# Fitting a minibinder to an MmcB-related protein

A methionine on one of the target's strands offers a flexible, greasy side chain among acidic neighbours. The target is a DNA repair protein MmcB-related protein from Acuticoccus, possibly a single domain of it, and the binder is a 63-residue minibinder. All structures and outcomes here are computed predictions, not laboratory measurements.

Target sequence: MPLLSVFDVAPMVDGRQSPSAIKVRRGAARLLRDLGFAVVPELTLADGRRADLVGIGVDGEVVIVEIKSSLADYRADDKWPSYKRACDRFFFASLPEVGDIFPADEGLIMTDGFDAALVREAVPQRLTATVRRAIHLRVAQTAARRLHELEDPQPQITVAV

Starting binder: QGVFSNPKLPREFDREVEELWDEVLAENRRLTGSVAIDPELFAEHMRKVRRAKRRYDRAARAL

The two are predicted to dock like this:
């Protein structure tokens, strides 16, 4: 846990999902689905890092969207370039109030949680067929496991006295 | 054609959306002087985009 000064009052949430990050994820996922992508949130990649949103297009194109809900969130992240090696197109997604603070050559989605604008298209960087197949398999397994958990949740443990 | 264009809509729709976005950026800069986009200007932009989409959808069905 990083040391914070006594005068640093934000964020108050546990840091896993802020209300702003939830709005951005919802809006970005809606945009991807409207464009025909199948979307999986919180995908664990081969190196153990977790991508915020992964979209798979009808032609198998892999999109990664990294959610930045504030300037501070963006400035704290020095690892996002590695996600570009795991997708054909990379986007940041943020609230309109954050503004376009992102590198000019990276894709950008803005959303208020209801609607989403494609502000800047990503420059495509094609994956090899081998890497793409590996990501497709991860998506399929993750989505299938999550679907099973929704349909057949772990039974509640009954404690006998 | 990019992954993020809708193949059911004409390229004229994509160009109109780009023009609408440029207009909102200019207005936001004039009113606020900031890169931060006023939420109400963003919402108005999205209403214009939806109206344009409906217009192009109707035109496609009229053929």
């Amino acid at each position: 846990m990083p040391l914070l000064s006594v005068f640093d009052v934000a964020p108050m949430v546990d840091g896993r999902q802020s209300p702003s990050a939830i709005k951005v994820r919802r809006g970005a996922a809606r945009l991807l689905r409207d464009l025909g992508f199948a979307v999986v949130p919180e995908l664990t990649l081969a190196d153990g890092r977790r991508a915020d949103l992964v979209g798979i297009g009808v032609d198998g194109e892999v999109v990664i969207v990294e959610i930045k809900s504030s300037l501070a969130d963006y400035r704290a992240d020095d690892k996002w370039p590695s996600y570009k090696r795991a997708c054909d197109r990379f986007f940041f997604a943020s609230l309109p109030e954050v503004g376009d603070i992102f590198p000019a050559d990276e894709g950008l989605i803005m959303t208020d949680g209801f609607d989403a604008a494609l502000v800047r298209e990503a420059v495509p960087q094609r994956l090899t067929a081998t890497v793409r197949r590996a990501i497709h398999l991860r998506v399929a397994q993750t989505a299938a496991r999550r679907l099973h958990e929704l349909e057949d949740p772990q039974p509640q443990i009954t404690v006998a006295v | 054609q990019g992954v993020f264009s809708n193949p059911k809509l004409p390229r004229e729709f994509d160009r109109e959306v780009e023009e609408l976005w440029d207009e909102v950026l200019a207005e936001n800069r004039r009113l606020t002087g900031s890169v931060a986009i006023d939420p109400e200007l963003f919402a108005e932009h999205m209403r214009k985009v939806r109206r344009a989409k409906r217009r192009y959808d109707r035109a496609a069905r009229a053929l």

That methionine, target Met110, initially meets binder Trp21 from the first helix, Ile37 from the connecting loop and Phe42 from the second helix. Binder Phe4 rests against a largely hydrophobic patch, while binder Arg50 forms a salt bridge with target Asp115.

Every replacement is made in the binder. Each variant is built from, and compared with, the incumbent: the best design so far.

## Variant 1: p.Ala36Leu

Is this binder improved by p.Ala36Leu?

Result: It appears not; predicted binding worsens sharply. Binder Ala36 sits in the connecting loop against target Glu97. With leucine, the complex cannot be modelled reliably, perhaps because the larger side chain lacks room. Alanine stays.

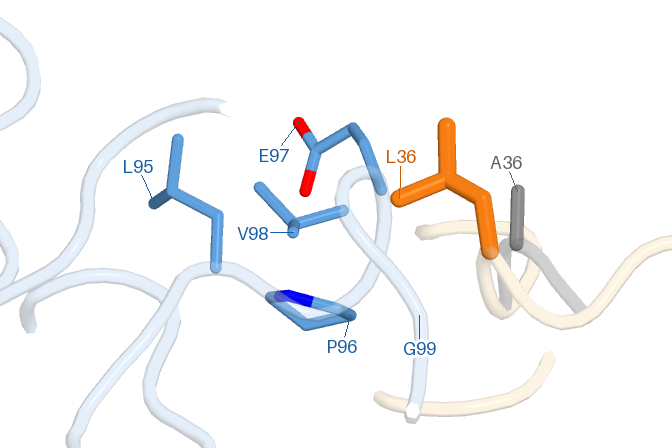
p.Ala36Leu overlaid on the incumbent's pose, with the old side chain gray, the new one orange and target residues Leu95 to Gly99 blue. In every panel, a dashed line is a polar contact in that particular model; the text goes by what most predictions agree on, which may be fewer bonds.

## Variant 2: p.Val3Thr

Suppose p.Val3Thr were present. Would this become a poorer binder?

Result: No, it is predicted to be about as good as before. Binder Val3, in the N-terminal loop, grazes target Glu61 and Arg89. Threonine, similarly shaped but more polar, still brushes Arg89. The incumbent stands.

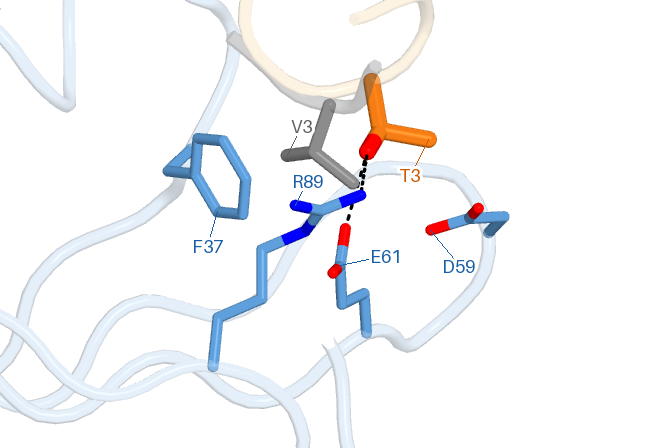
p.Val3Thr with target Phe37, Asp59, Glu61 and Arg89.

## Variant 3: p.Phe4Asn

What's the verdict on p.Phe4Asn?

Result: Unfavorable, with weaker predicted binding. Binder Phe4 reaches from its loop to target Leu32, Leu35, Phe37, Val63, Arg89, Phe91 and Leu118. Small, polar asparagine keeps none of these contacts and probably suits this greasy patch poorly. The binder shifts, separating its Ile37 from target Met110 and its Phe42 from target Ala117. The replacement is dropped.

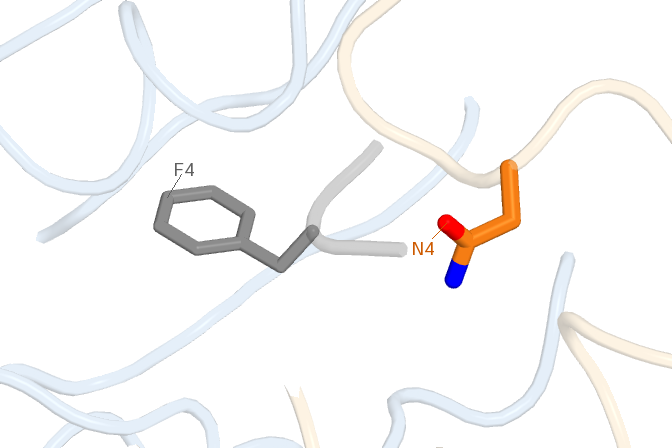
p.Phe4Asn, with the old binder overlaid on the new pose and no target residue close enough to draw.

## Variant 4: p.Val17Thr + p.Glu18Gln

What's the binding verdict on p.Val17Thr + p.Glu18Gln?

Result: Indifferent: no real change is predicted. Neither first-helix position engages the target steadily before or after, which may be why adding a hydroxyl and removing a charge matter little together. Neither is kept.

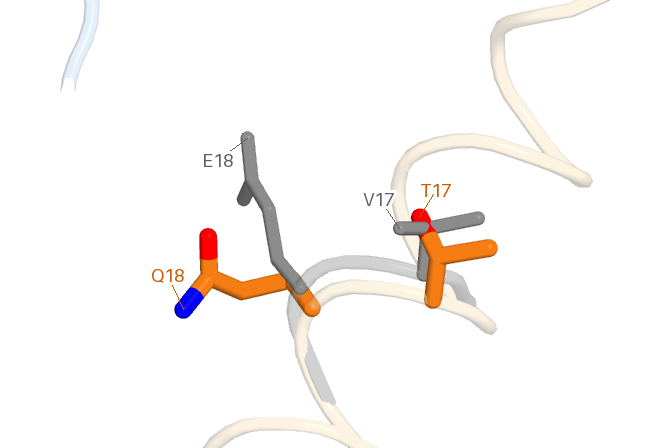
p.Val17Thr + p.Glu18Gln, with no target residue within drawing range.

## Variant 5: p.Arg50Gly

Is this binder improved by p.Arg50Gly?

Result: It appears not; modelled binding worsens. Glycine removes the salt bridge to target Asp115 and may loosen the second helix. Binder Ile37 and Phe42 also lose target Met110 and Ala117, respectively. New contacts, from binder Glu18 to target Arg120 and Glu121 and from binder Trp21 to target Asp100, apparently fail to compensate. Arginine stays.

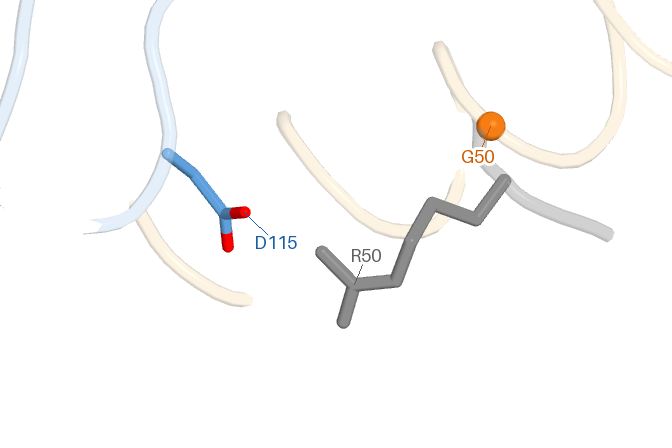
p.Arg50Gly with target Asp115.

## Variant 6: p.Val35Pro

Suppose p.Val35Pro were present. Would this become a poorer binder?

Result: Yes, a poorer one is predicted. Both residues only skim target Gly99, Asp100 and Ile101, so local contacts do not explain the decline. Proline may constrain the connecting loop awkwardly; elsewhere, binder Phe4 loses target Arg89. Valine stays.

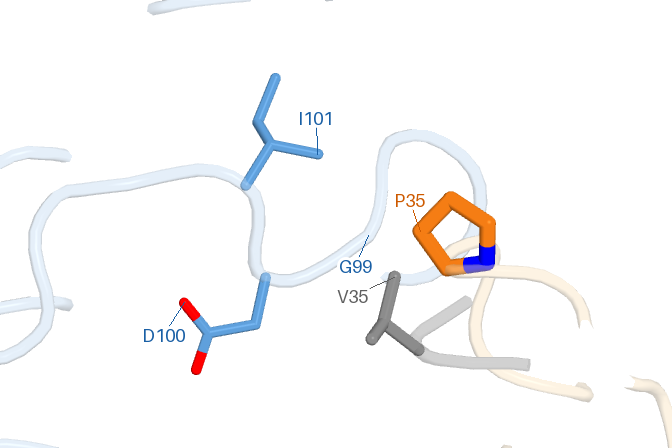
p.Val35Pro with target Gly99, Asp100 and Ile101.

## Variant 7: p.Val3Asn

What's the verdict on p.Val3Asn?

Result: Unfavorable, with much weaker predicted binding. The light contacts with target Glu61 and Arg89 vanish and the binder moves, parting its Phe4 from target Leu32 and its Phe42 from target Ala117. Since threonine is tolerated here, the beta-branched shape it shares with valine may matter more than polarity. The incumbent stands.

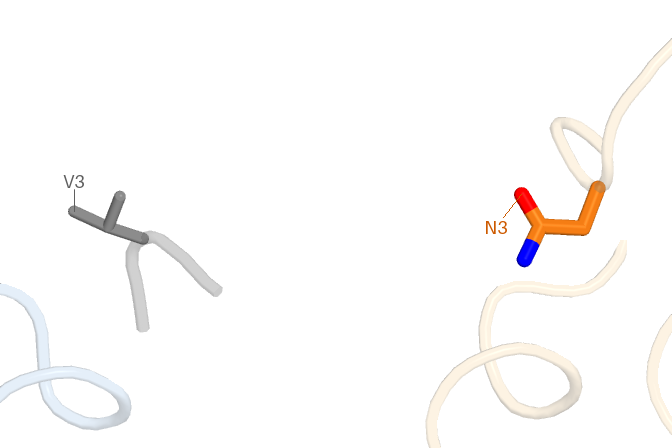
p.Val3Asn, with the old binder overlaid on the new pose and no target residue near enough to show.

## Variant 8: p.Phe42Leu

What's the binding verdict on p.Phe42Leu?

Result: Unfavorable: far weaker computed binding. Binder Phe42 lies against target Pro96, Met110, Thr111, Asp112 and Ala117. Leucine leaves no dependable placement, suggesting that hydrophobicity alone cannot substitute for the broad, flat ring. Phenylalanine stays.

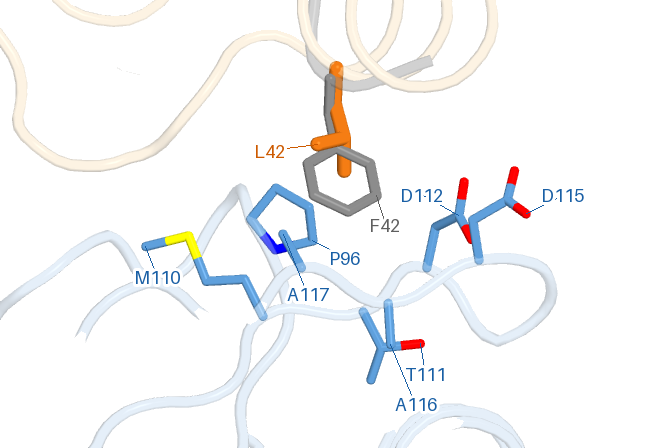
p.Phe42Leu overlaid on the incumbent's pose, with target residues including Pro96, Met110 and Ala117.

## Variant 9: p.Pro10Arg

Is this binder improved by p.Pro10Arg?

Result: It appears so; predicted binding strengthens. Binder Pro10, in the first helix, has no lasting target contact. Arginine lands near target Arg89, a pairing of like charges that hardly explains a gain.

However, the pose shifts. Binder Phe4 gains target Asp34 while losing contacts including Leu32, Phe37 and Arg89. Binder Glu18 meets target Arg120, and binder Asp14 approaches the similarly negative target Glu121. Removing proline's backbone constraint may permit a better overall fit. This variant becomes the incumbent.

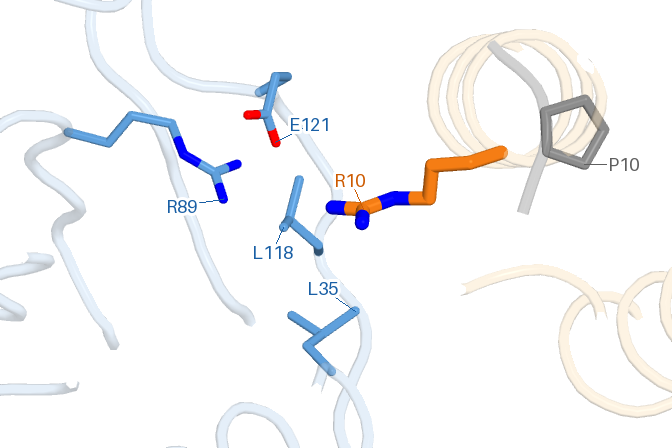
p.Pro10Arg, with the old binder overlaid on the new pose beside target Leu35, Arg89, Leu118 and Glu121.

## Variant 10: p.Trp21Val

Suppose p.Trp21Val were present. Would this become a poorer binder?

Result: Yes, a far poorer one is expected. In the incumbent, binder Trp21 covers target Met110 and Val119 and hydrogen-bonds to target Asp100. Valine has neither the reach nor the ring NH, which probably explains why no convincing complex emerges. Tryptophan stays.

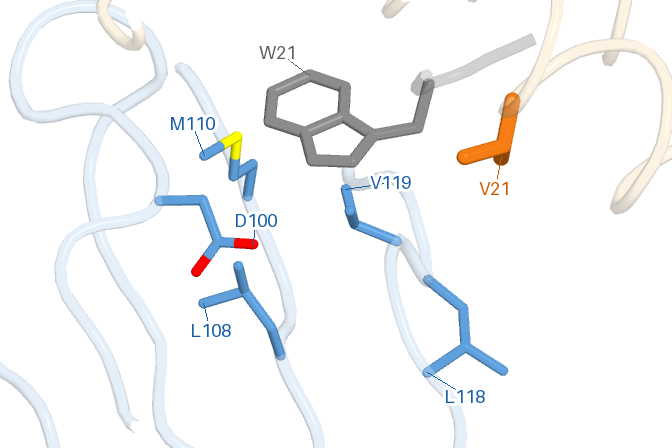
p.Trp21Val with target residues including Asp100, Met110 and Val119.

## Variant 11: p.Asp14Lys + p.Trp21Val

What's the verdict on p.Asp14Lys + p.Trp21Val?

Result: Unfavorable, with far weaker predicted binding. Lysine could turn first-helix Asp14's likely repulsion from target Glu121 into attraction, but the binder cannot be placed reliably. Losing tryptophan is already very damaging alone, so lysine's own effect remains unknown. Both replacements are dropped.

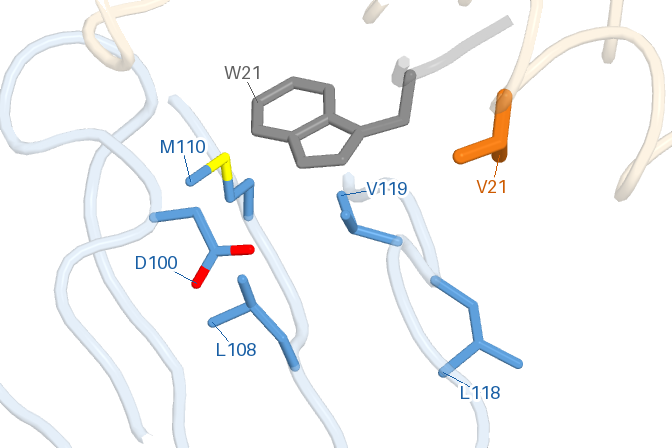
The p.Trp21Val part of this variant, with target residues including Asp100, Met110 and Val119.

## Variant 12: p.Glu18Asn

What's the binding verdict on p.Glu18Asn?

Result: Indifferent: no real change in modelled binding. Binder Glu18 leans on target Arg120 and hydrogen-bonds to the backbone of target Glu121. The shorter asparagine bonds to the backbone of target Val119 instead, apparently an even trade. The incumbent stands.

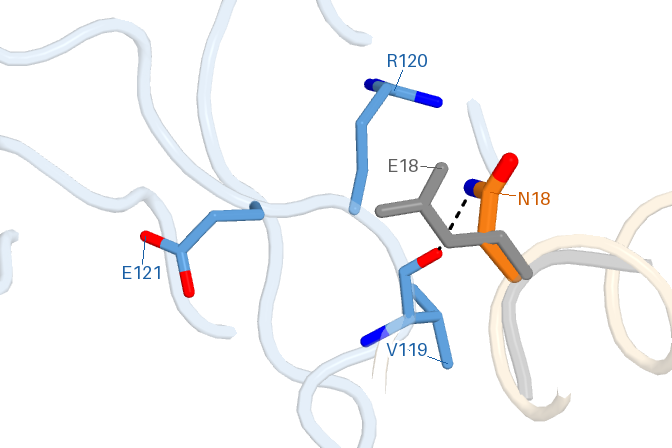
p.Glu18Asn with target Val119, Arg120 and Glu121.

## Variant 13: p.Leu25Phe + p.Ala36Asp

Is this binder improved by p.Leu25Phe + p.Ala36Asp?

Result: It appears not; predicted binding worsens greatly. Binder Leu25, in the first helix, touches target Asp100, and binder Ala36 touches target Glu97; the variant has no trustworthy pose. Aspartate may crowd or repel Glu97, and phenylalanine may be too bulky, but their effects cannot be separated. Neither is kept.

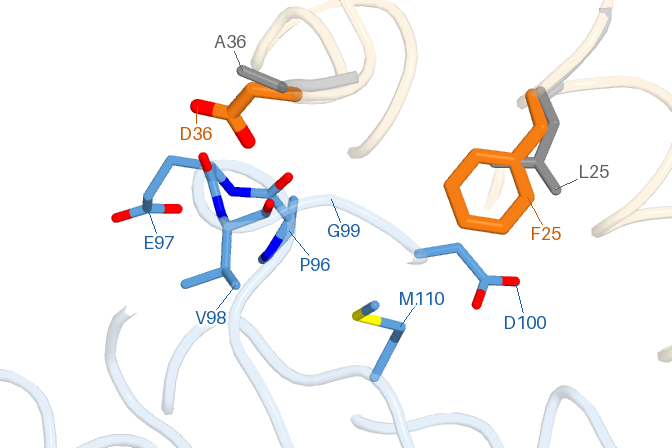
p.Leu25Phe + p.Ala36Asp overlaid on the incumbent's pose, with target Pro96 to Asp100 and Met110.

## Variant 14: p.Ala36Met

Suppose p.Ala36Met were present. Would this become a poorer binder?

Result: Yes, a much poorer one is predicted. Even flexible methionine leaves the binder's placement uncertain. Every larger residue tried here fares badly, suggesting that space beside target Glu97 is tight. Alanine stays.

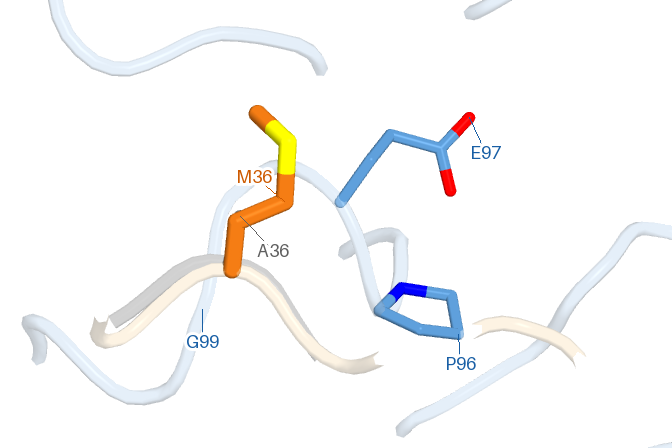
p.Ala36Met overlaid on the incumbent's pose, with target Pro96, Glu97 and Gly99.

## Variant 15: p.Phe4Tyr

What's the verdict on p.Phe4Tyr?

Result: Favorable: predicted binding improves. Both rings rest against target Asp34 and Leu35, so the contacts leave the gain unexplained. Tyrosine's hydroxyl may suit this partly polar helix surface while its ring preserves the packing. It joins Arg10 in the new incumbent.

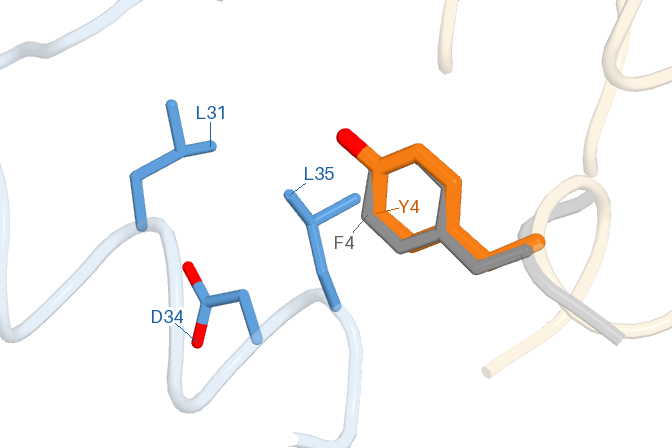
p.Phe4Tyr with target Leu31, Asp34 and Leu35.

## Variant 16: p.Asp14Leu + p.His45Phe

What's the binding verdict on p.Asp14Leu + p.His45Phe?

Result: Favorable: stronger predicted binding. Binder Leu14 removes a negative charge near target Glu121 and settles against target Leu118. In the second helix, Phe45 sits firmly against target Ala117 and Val119, which histidine only grazes. Both plausibly improve the hydrophobic fit along this strand, though neither can be credited separately. Both are carried forward.

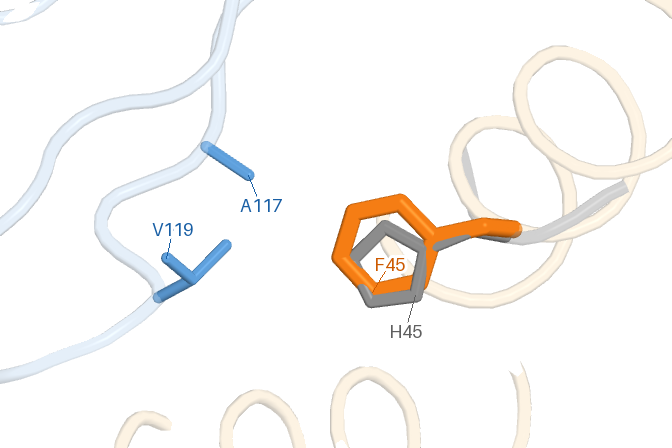
The p.His45Phe part of this variant, with target Ala117 and Val119.

## The final design: p.Phe4Tyr + p.Pro10Arg + p.Asp14Leu + p.His45Phe

The best design overall: QGVYSNPKLRREFLREVEELWDEVLAENRRLTGSVAIDPELFAEFMRKVRRAKRRYDRAARAL

This design is predicted to bind far better than the starting one, with a confidently modelled interface. Binder Arg10 remains near target Arg89 but now also forms a salt bridge with target Glu121.

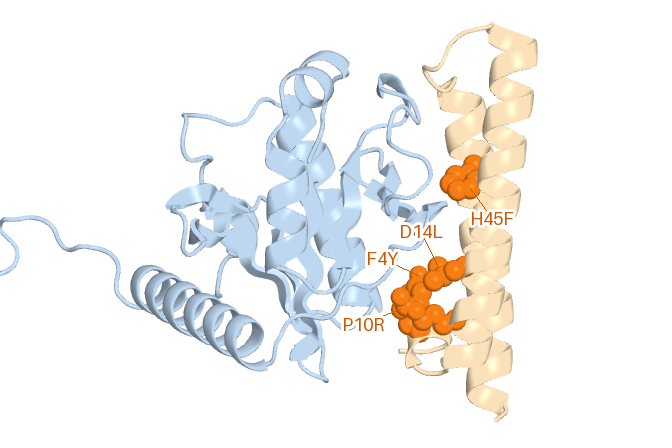
The final complex, with the target pale blue, the binder pale orange and side chains that differ from the start as orange spheres.

## What this target wants from a binder

The predictions favor large aromatic side chains at binder positions 21 and 42, around target Met110. They also favor extending hydrophobic coverage along target Ala117 to Val119 with binder Leu14 and Phe45, tested only together. Binder Ile37's backbone hydrogen bond to target Pro96 and binder Met46's packing against target Asp115 to Ala117 appear in both the starting and final designs, but neither position is varied.

Around this core, the predictions prefer a binder with tyrosine at 4, arginine over proline at 10, and arginine at 50 facing target Asp115. Binder position 3 accepts beta-branched valine or threonine, and position 18 accepts glutamate or asparagine for hydrogen bonding to the target backbone.

They argue against swapping the core aromatics for smaller aliphatic residues, enlarging binder Ala36, or placing asparagine at binder positions 3 or 4, proline at 35 or glycine at 50.